Engineer: The target is a Mur ligase C-terminal domain-containing protein from Bacillota: MQKFFGRLEPVPNKLDLNILLDYAHTPSSLKNVLETVTAYAKGRVICAWGVGGDRDTAKRPIMGEISGKFADYTILMSDQVRGEDPEKILREIEAGLKNITKNYEIVIDRKEGIEKAIRMAKKEDTILIPGFRT

The starting nanobody, numbered sequentially rather than by an antibody scheme, is: QVQLQESGGGSVQAGGSLTLSCAASGYDFSDAKMGWFRQAPGKENEGVAAILPGDGTGTYADSVKGRFTISRDNAKDTVYLRMNSLKPEDTAIYYCASLLLNSNTGDRDDYWGQGTQVTVSS

Co-folded model of the target and the binder:
């Protein structure tokens, strides 16, 4: 498995969980990282993410469709707010995601979204958190 | 009882091709995400490819992209791994696995085959 700084970085933990951080924030980068994780994962792929406020709203439903196709469960959660309503951003992502799967939920608060992913995960599951910046 | 049985392994020269098969029985194959894993001597077990149950989309480890193709035949309860342009570093025991049977609960019976050896010589 080829790894670069800021891509698929494991988070140390005592829960025997595979928690990976990645900076993917575009449709093509999200698809690439999910394809890689899906090929490697022995358990479920739980993808917890959201996008920040910006003018490129067309990517939101596309990224939702990608997450729905490749992840076994998606947690949509807030990212950086730039004056835009966080719930509106998540509803636009959901517009694509809901066409693909019912295995998702919206947890507007980012900390609570990450905590939910950790609580639902079991041994061998992978939690992928794209859009992460160090 | 659920069984996964690999076949098609063997020895081949670098640049050659092999196709692995994994026959499944004892469950609803068409609903399962299936995968191929491999373990080379002295190395950890690594994922090679996975195939989704819906439209049969395949995903691949970076090291095999463009050379390997995963496919499935739901009528025969069989998953395949077509391996082209084989390299010595592809030498490993290859395992078929049923990755997910119930993703909502996280309850799954992990089913693995016994493995089939692939040896690629220079």
């Amino acid at each position: 498995m080829q790894k670069f700084f800021g891509r698929l970085e494991p988070v140390p933990n005592k829960l025997d969980l595979n928690i990976l951080l990645d900076y993917a924030h575009t449709p093509s980068s999200l698809k690439n990282v999910l394809e890689t994780v899906t090929a490697y994962a022995k358990g479920r792929v739980i993808c917890a993410w959201g996008v920040g406020g910006d003018r490129d709203t067309a990517k939101r439903p596309i990224m939702g469709e990608i997450s729905g196709k490749f992840a076994d469960y998606t947690i949509l959660m807030s990212d950086q707010v730039r004056g835009e309503d966080p719930e509106k951003i998540l509803r636009e992502i959901e517009a694509g995601l809901k066409n693909i799967t019912k295995n998702y939920e919206i947890v507007i608060d980012r900390k609570e979204g990450i905590e939910k992913a950790i609580r639902m995960a079991k041994k061998e599951d992978t939690i992928l958190i794209p859009g992460f910046r160090t | 009882q659920v069984q996964l049985q690999e076949s098609g392994g063997g020895s081949v020269q670098a640049g050659g091709s092999l196709t692995l098969s994994c026959a499944a029985s004892g469950y609803d194959f068409s609903d399962a995400k299936m995968g191929w894993f491999r373990q080379a001597p002295g190395k950890e077990n690594e994922g090679v490819a996975a195939i989704l149950p819906g439209d049969g989309t395949g995903t691949y480890a970076d090291s095999v992209k463009g050379r390997f193709t995963i496919s499935r035949d739901n009528a025969k309860d069989t998953v395949y791994l077509r391996m082209n342009s084989l390299k010595p570093e592809d030498t490993a025991i290859y395992y078929c696995a049923s990755l997910l049977l119930n993703s909502n609960t996280g309850d799954r019976d992990d089913y693995w085959g016994q493995g089939t050896q692939v040896t690629v010589s220079s």

How does it sit?

Analyst: All structures and binding effects here are computed predictions, not laboratory measurements. The binder's CDR2 lies against the target's helical residues Glu35, Thr38, Ala39, Lys69 and Phe70. Lys33 in CDR1 forms a salt bridge with target Asp72, framework Phe37 rests on target Lys42, and CDR3 reaches target Arg44, Asp72 and Lys122.

Engineer: In CDR3, the backbone of Ser103 hydrogen-bonds to target Arg44. What does Ser103Glu do?

Analyst: Predicted binding is weaker. The glutamate finds no lasting partner, and losing the hydrogen bond may explain the cost.

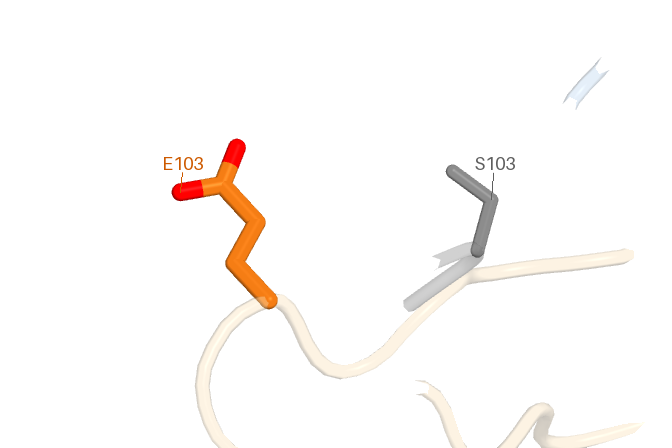
Ser103Glu, with the old binder overlaid on the new pose, old side chain gray and new orange; target residues, blue elsewhere, are too distant to draw. In every panel, a dashed line is a polar contact in that particular model; the text goes by what most predictions agree on, which may be fewer bonds.

Engineer: Arg108 in CDR3 only grazes target Lys42, Gly43, Lys123 and Glu124. What about Arg108Leu?

Analyst: That mutant is predicted to bind far more weakly. It has no reliable pose, so the arginine may matter more than its light contacts suggest.

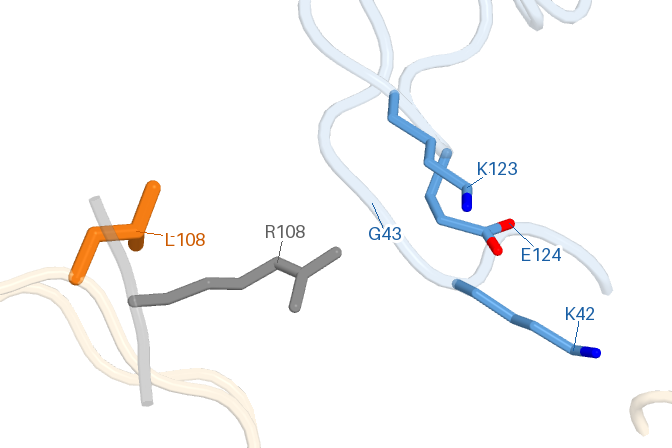
Arg108Leu, overlaid on the earlier pose, with target Lys42, Gly43, Lys123 and Glu124.

Engineer: Gly58 in CDR2 has no stable contact with the target. And Gly58Ala?

Analyst: Predicted binding is essentially unchanged. Alanine makes no lasting contact either, and the starting sequence remains the working design.

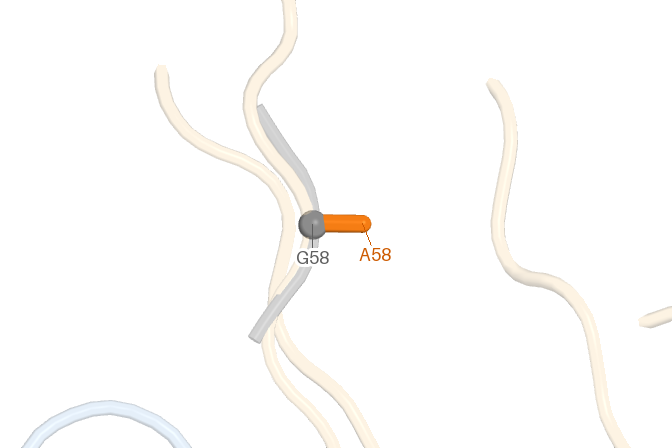
Gly58Ala, with no target residue near enough to show.

Engineer: Next door, Thr59 lies against target Glu35, Thr38 and Phe70 and hydrogen-bonds to the backbone of Ala39. How does Thr59Val fare?

Analyst: It is predicted to bind more tightly and becomes the working design. Valine sits against target Glu35, Thr38 and Ala39, while binder Thr57 stops leaning on target Lys69. A methyl replaces the hydroxyl, suggesting that this helix surface suits a compact nonpolar group better than a hydrogen bond.

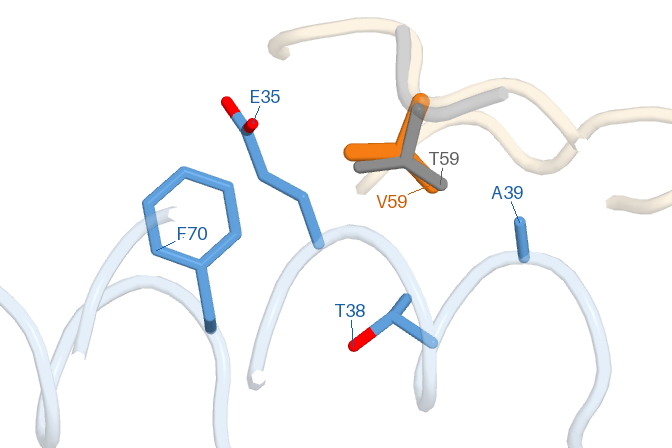
Thr59Val beside target Glu35, Thr38, Ala39 and Phe70.

Engineer: Leu99 in CDR3 rests on target Gly43 and Arg44. What happens with Leu99Gly?

Analyst: Predicted binding weakens. Glycine keeps neither contact, and among several nearby shifts, binder Leu101 leaves target Arg44. Removing the side chain probably loosens the loop.

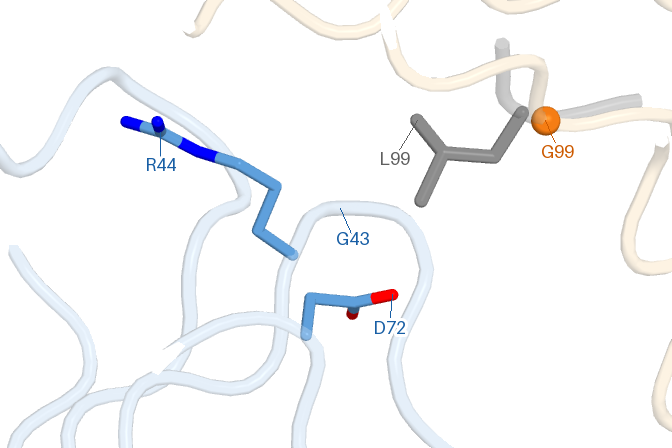
Leu99Gly with target Gly43, Arg44 and Asp72.

Engineer: Binder Lys33 pairs with target Asp72. What about Lys33Arg?

Analyst: The mutant is predicted to bind more weakly. Arginine keeps the salt bridge, touches target Thr38 and hydrogen-bonds to the backbone of target Gly43, so the contacts don't explain the loss.

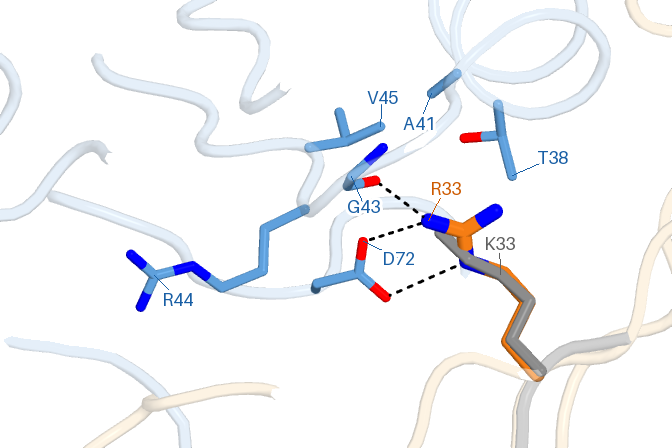
Lys33Arg among target residues including Thr38, Gly43 and Asp72.

Engineer: Asp110 in CDR3 has no persistent target partner. What does Asp110Tyr give?

Analyst: Much weaker predicted binding. Tyrosine reaches target Lys42 and Gly43, but binder Asn45 loses target Lys42, and binder Leu101 and Gly106 lose their contacts with target Arg44. The ring may displace more useful interactions.

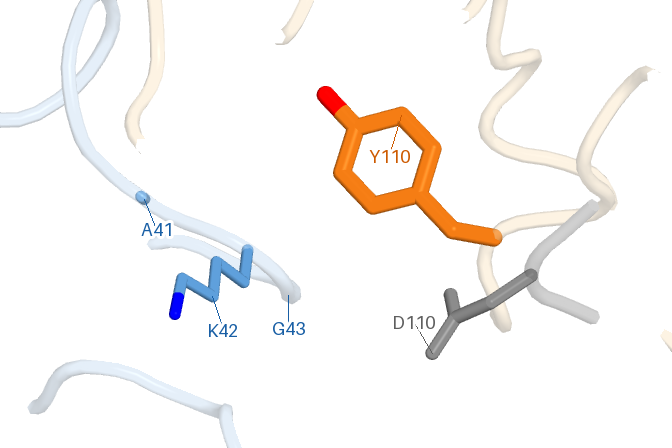
Asp110Tyr near target Ala41, Lys42 and Gly43.

Engineer: Consider Asp28Thr + Leu99Phe. Asp28 in CDR1 has no regular contact, while Leu99 still meets target Gly43 and Arg44.

Analyst: Predicted binding is stronger, and both substitutions join the working design. Thr28 stays unengaged and Phe99 only brushes target Lys42. Binder Arg108, however, trades target Lys123 and Asp125 for hydrogen bonds to the Lys42 and Gly43 backbone and a salt bridge with Asp72. That rearrangement may be the gain, though neither substitution can be credited alone.

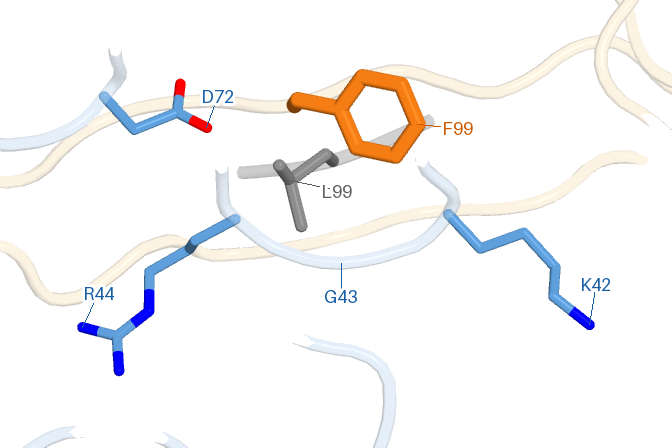
Leu99Phe with target Lys42, Gly43, Arg44 and Asp72.

Engineer: In CDR2, Ala50 now skims target Thr38, and Asp55 forms a salt bridge with target Lys69. How about Ala50Asn + Asp55Gln?

Analyst: This pair is predicted to bind far more weakly. Asn50 hydrogen-bonds to the target backbone at Thr38 and Ala39, but Gln55 loses the salt bridge, and binder Arg108 loses its new polar contacts. Those losses probably dominate, and either substitution could be responsible.

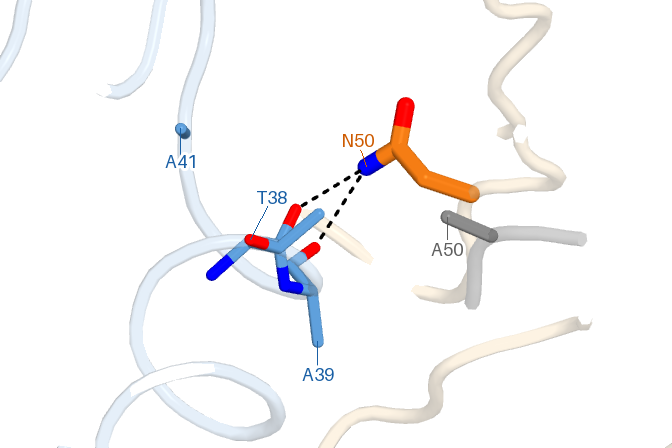
Ala50Asn beside target Thr38, Ala39 and Ala41.

Engineer: Binder Val59 currently touches target Glu35, Thr38, Ala39 and Phe70. And Val59His?

Analyst: Predicted binding is far weaker, with no dependable pose. A larger, polar ring probably fits poorly against the helix.

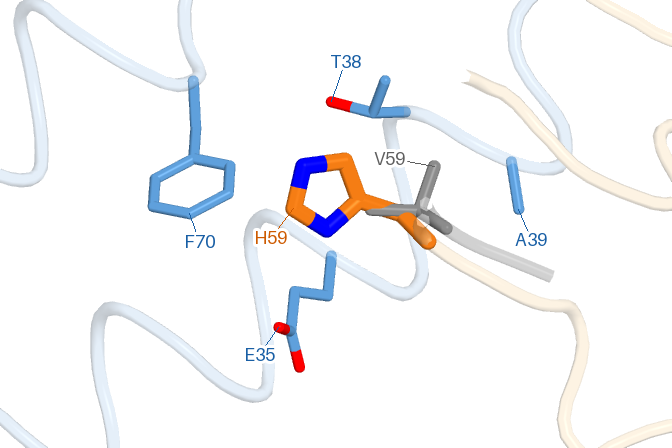
Val59His with target Glu35, Thr38, Ala39 and Phe70.

Engineer: Binder Gly58 still lacks a stable contact. What does Gly58Ala do in the present working design?

Analyst: Here it is predicted to bind more tightly, and it is kept. Alanine still has no target partner, so contacts offer no explanation. It might restrain the CDR2 backbone in a way that helps only alongside the substitutions adopted since.

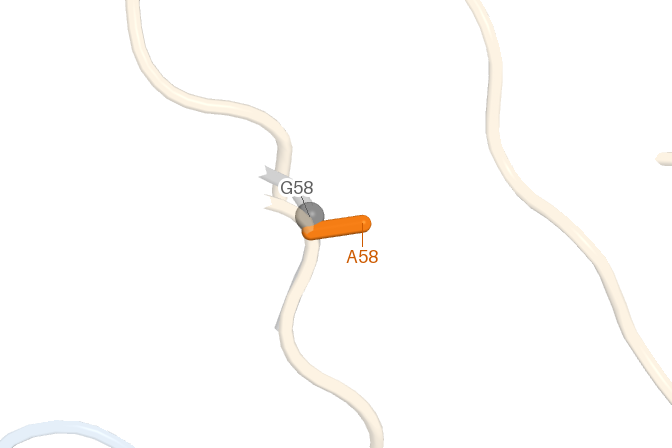
Gly58Ala, with no target residue within drawing range.

Engineer: In CDR3, Asn104 rests on target Lys102, and Arg108 engages target Lys42, Gly43, Arg44 and Asp72. What follows from Asn104Ser + Arg108Phe?

Analyst: Predicted binding becomes much weaker. Ser104 loses its contact, and Phe108 lies against target Gly43, Arg44 and Asp72 without arginine's hydrogen bonds or salt bridge. The loop also loses backbone bonds to target Asn103. The missing polar contacts likely matter, though the substitutions' effects can't be separated.

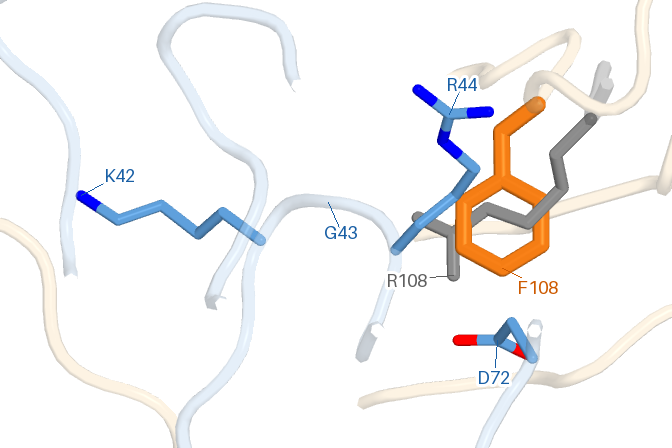
Arg108Phe against target Lys42, Gly43, Arg44 and Asp72.

Engineer: Binder Ser103 and Thr105 both hydrogen-bond through their backbones to target Asn103. What about Ser103Phe + Thr105Val?

Analyst: The mutant is predicted to bind much more weakly. Phe103 meets target Arg44, Ile46, Asp72, Tyr73 and Met120, but the pose moves, Val105 has no lasting partner, and binder Asn104 and Gly106 lose contacts. Together, the substitutions seem to pull the loop out of its hydrogen-bonded arrangement.

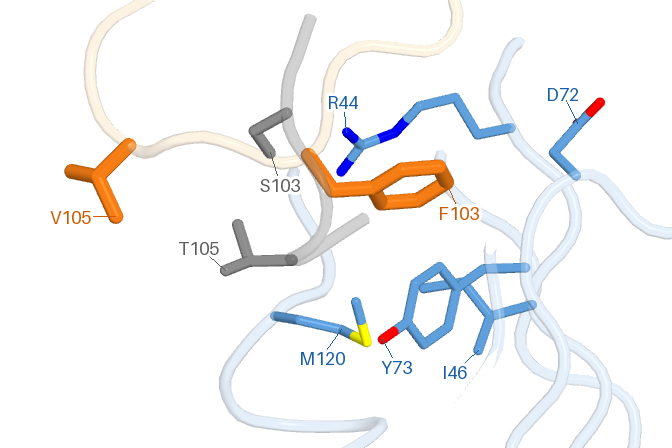
Ser103Phe + Thr105Val, with the old binder overlaid on the new pose, near target Arg44, Ile46, Asp72, Tyr73 and Met120.

Engineer: Leu101 in CDR3 leans on target Asp72. How does Leu101Val do?

Analyst: Predicted binding is weaker. Valine still reaches that aspartate, but binder residues 103 to 105 lose their hold on target Lys102 and Asn103. The shorter, beta-branched side chain may alter the loop's course.

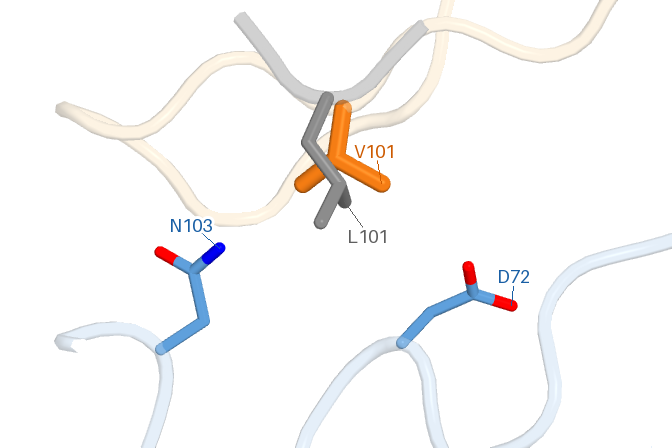
Leu101Val with target Asp72 and Asn103.

Engineer: Binder Val59 sits against target Glu35, Thr38 and Ala39. What does Val59Asn do?

Analyst: It is predicted to bind far more weakly, and no trustworthy pose emerges. Taken with threonine and histidine, this suggests a preference for a small, branched, nonpolar side chain.

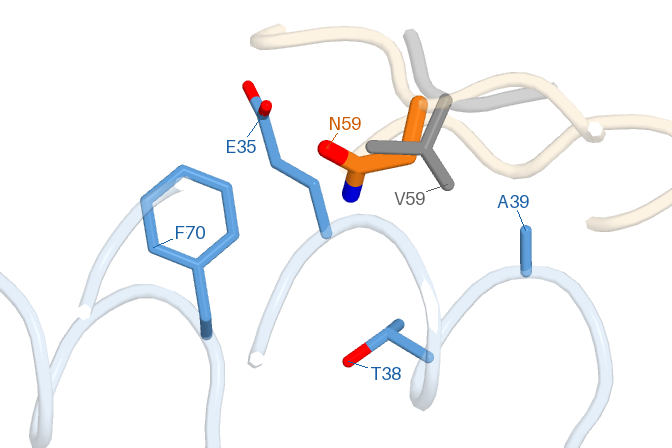
Val59Asn beside target Glu35, Thr38, Ala39 and Phe70.

Engineer: Leu52 in CDR2 contacts target Lys69 and Phe70. And Leu52Tyr?

Analyst: Weaker predicted binding results. Tyrosine stays on target Phe70 and hydrogen-bonds to its backbone and to Thr38, but leaves Lys69. Binder Val59 also loses target Thr38, so the ring may crowd its neighbor.

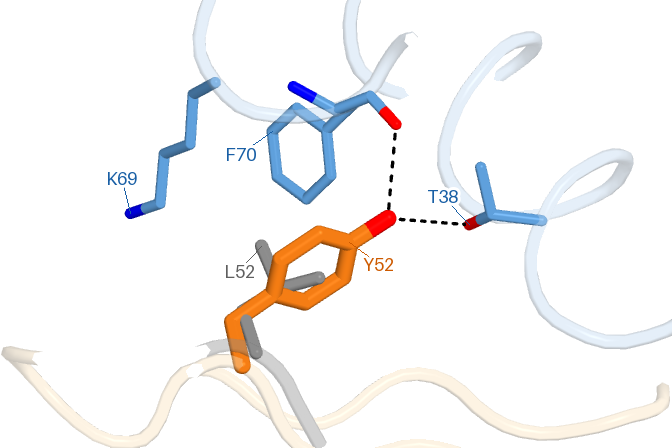
Leu52Tyr with target Thr38, Lys69 and Phe70.

Engineer: Which design comes out best?

Analyst: The one carrying Asp28Thr + Gly58Ala + Thr59Val + Leu99Phe, predicted to bind far more tightly than the start, with a confidently modelled interface: QVQLQESGGGSVQAGGSLTLSCAASGYTFSDAKMGWFRQAPGKENEGVAAILPGDGTAVYADSVKGRFTISRDNAKDTVYLRMNSLKPEDTAIYYCASFLLNSNTGDRDDYWGQGTQVTVSS

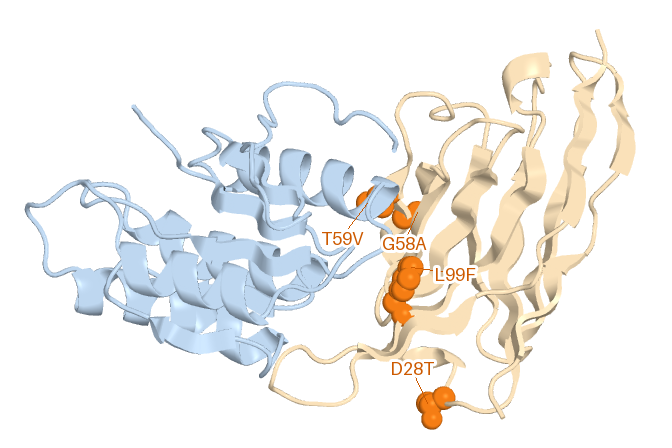
The final complex, with the target pale blue, the binder pale orange and side chains changed from the start as orange spheres.

Engineer: What does this target want from a binder?

Analyst: Against the target's helices, the predictions favor modest nonpolar side chains in CDR2: Val59 on target Glu35, Thr38 and Ala39, and Leu52 on target Lys69 and Phe70. They also favor complementary charges, with binder Asp55 facing target Lys69, and binder Lys33 and Arg108 facing target Asp72. Framework Phe37, Asn45 and Trp112 surround target Lys42.

In CDR3, they favor a bulky residue at 99, leucine at 101, and small or polar residues from 103 to 106, whose backbone hydrogen-bonds to target Asn103 and Arg44. They disfavor polar side chains at binder position 59, nonpolar replacements for Arg108, and aromatic rings that gain contacts at the expense of established ones. A neutral substitution can be worth revisiting once the surrounding design changes, as Gly58Ala suggests.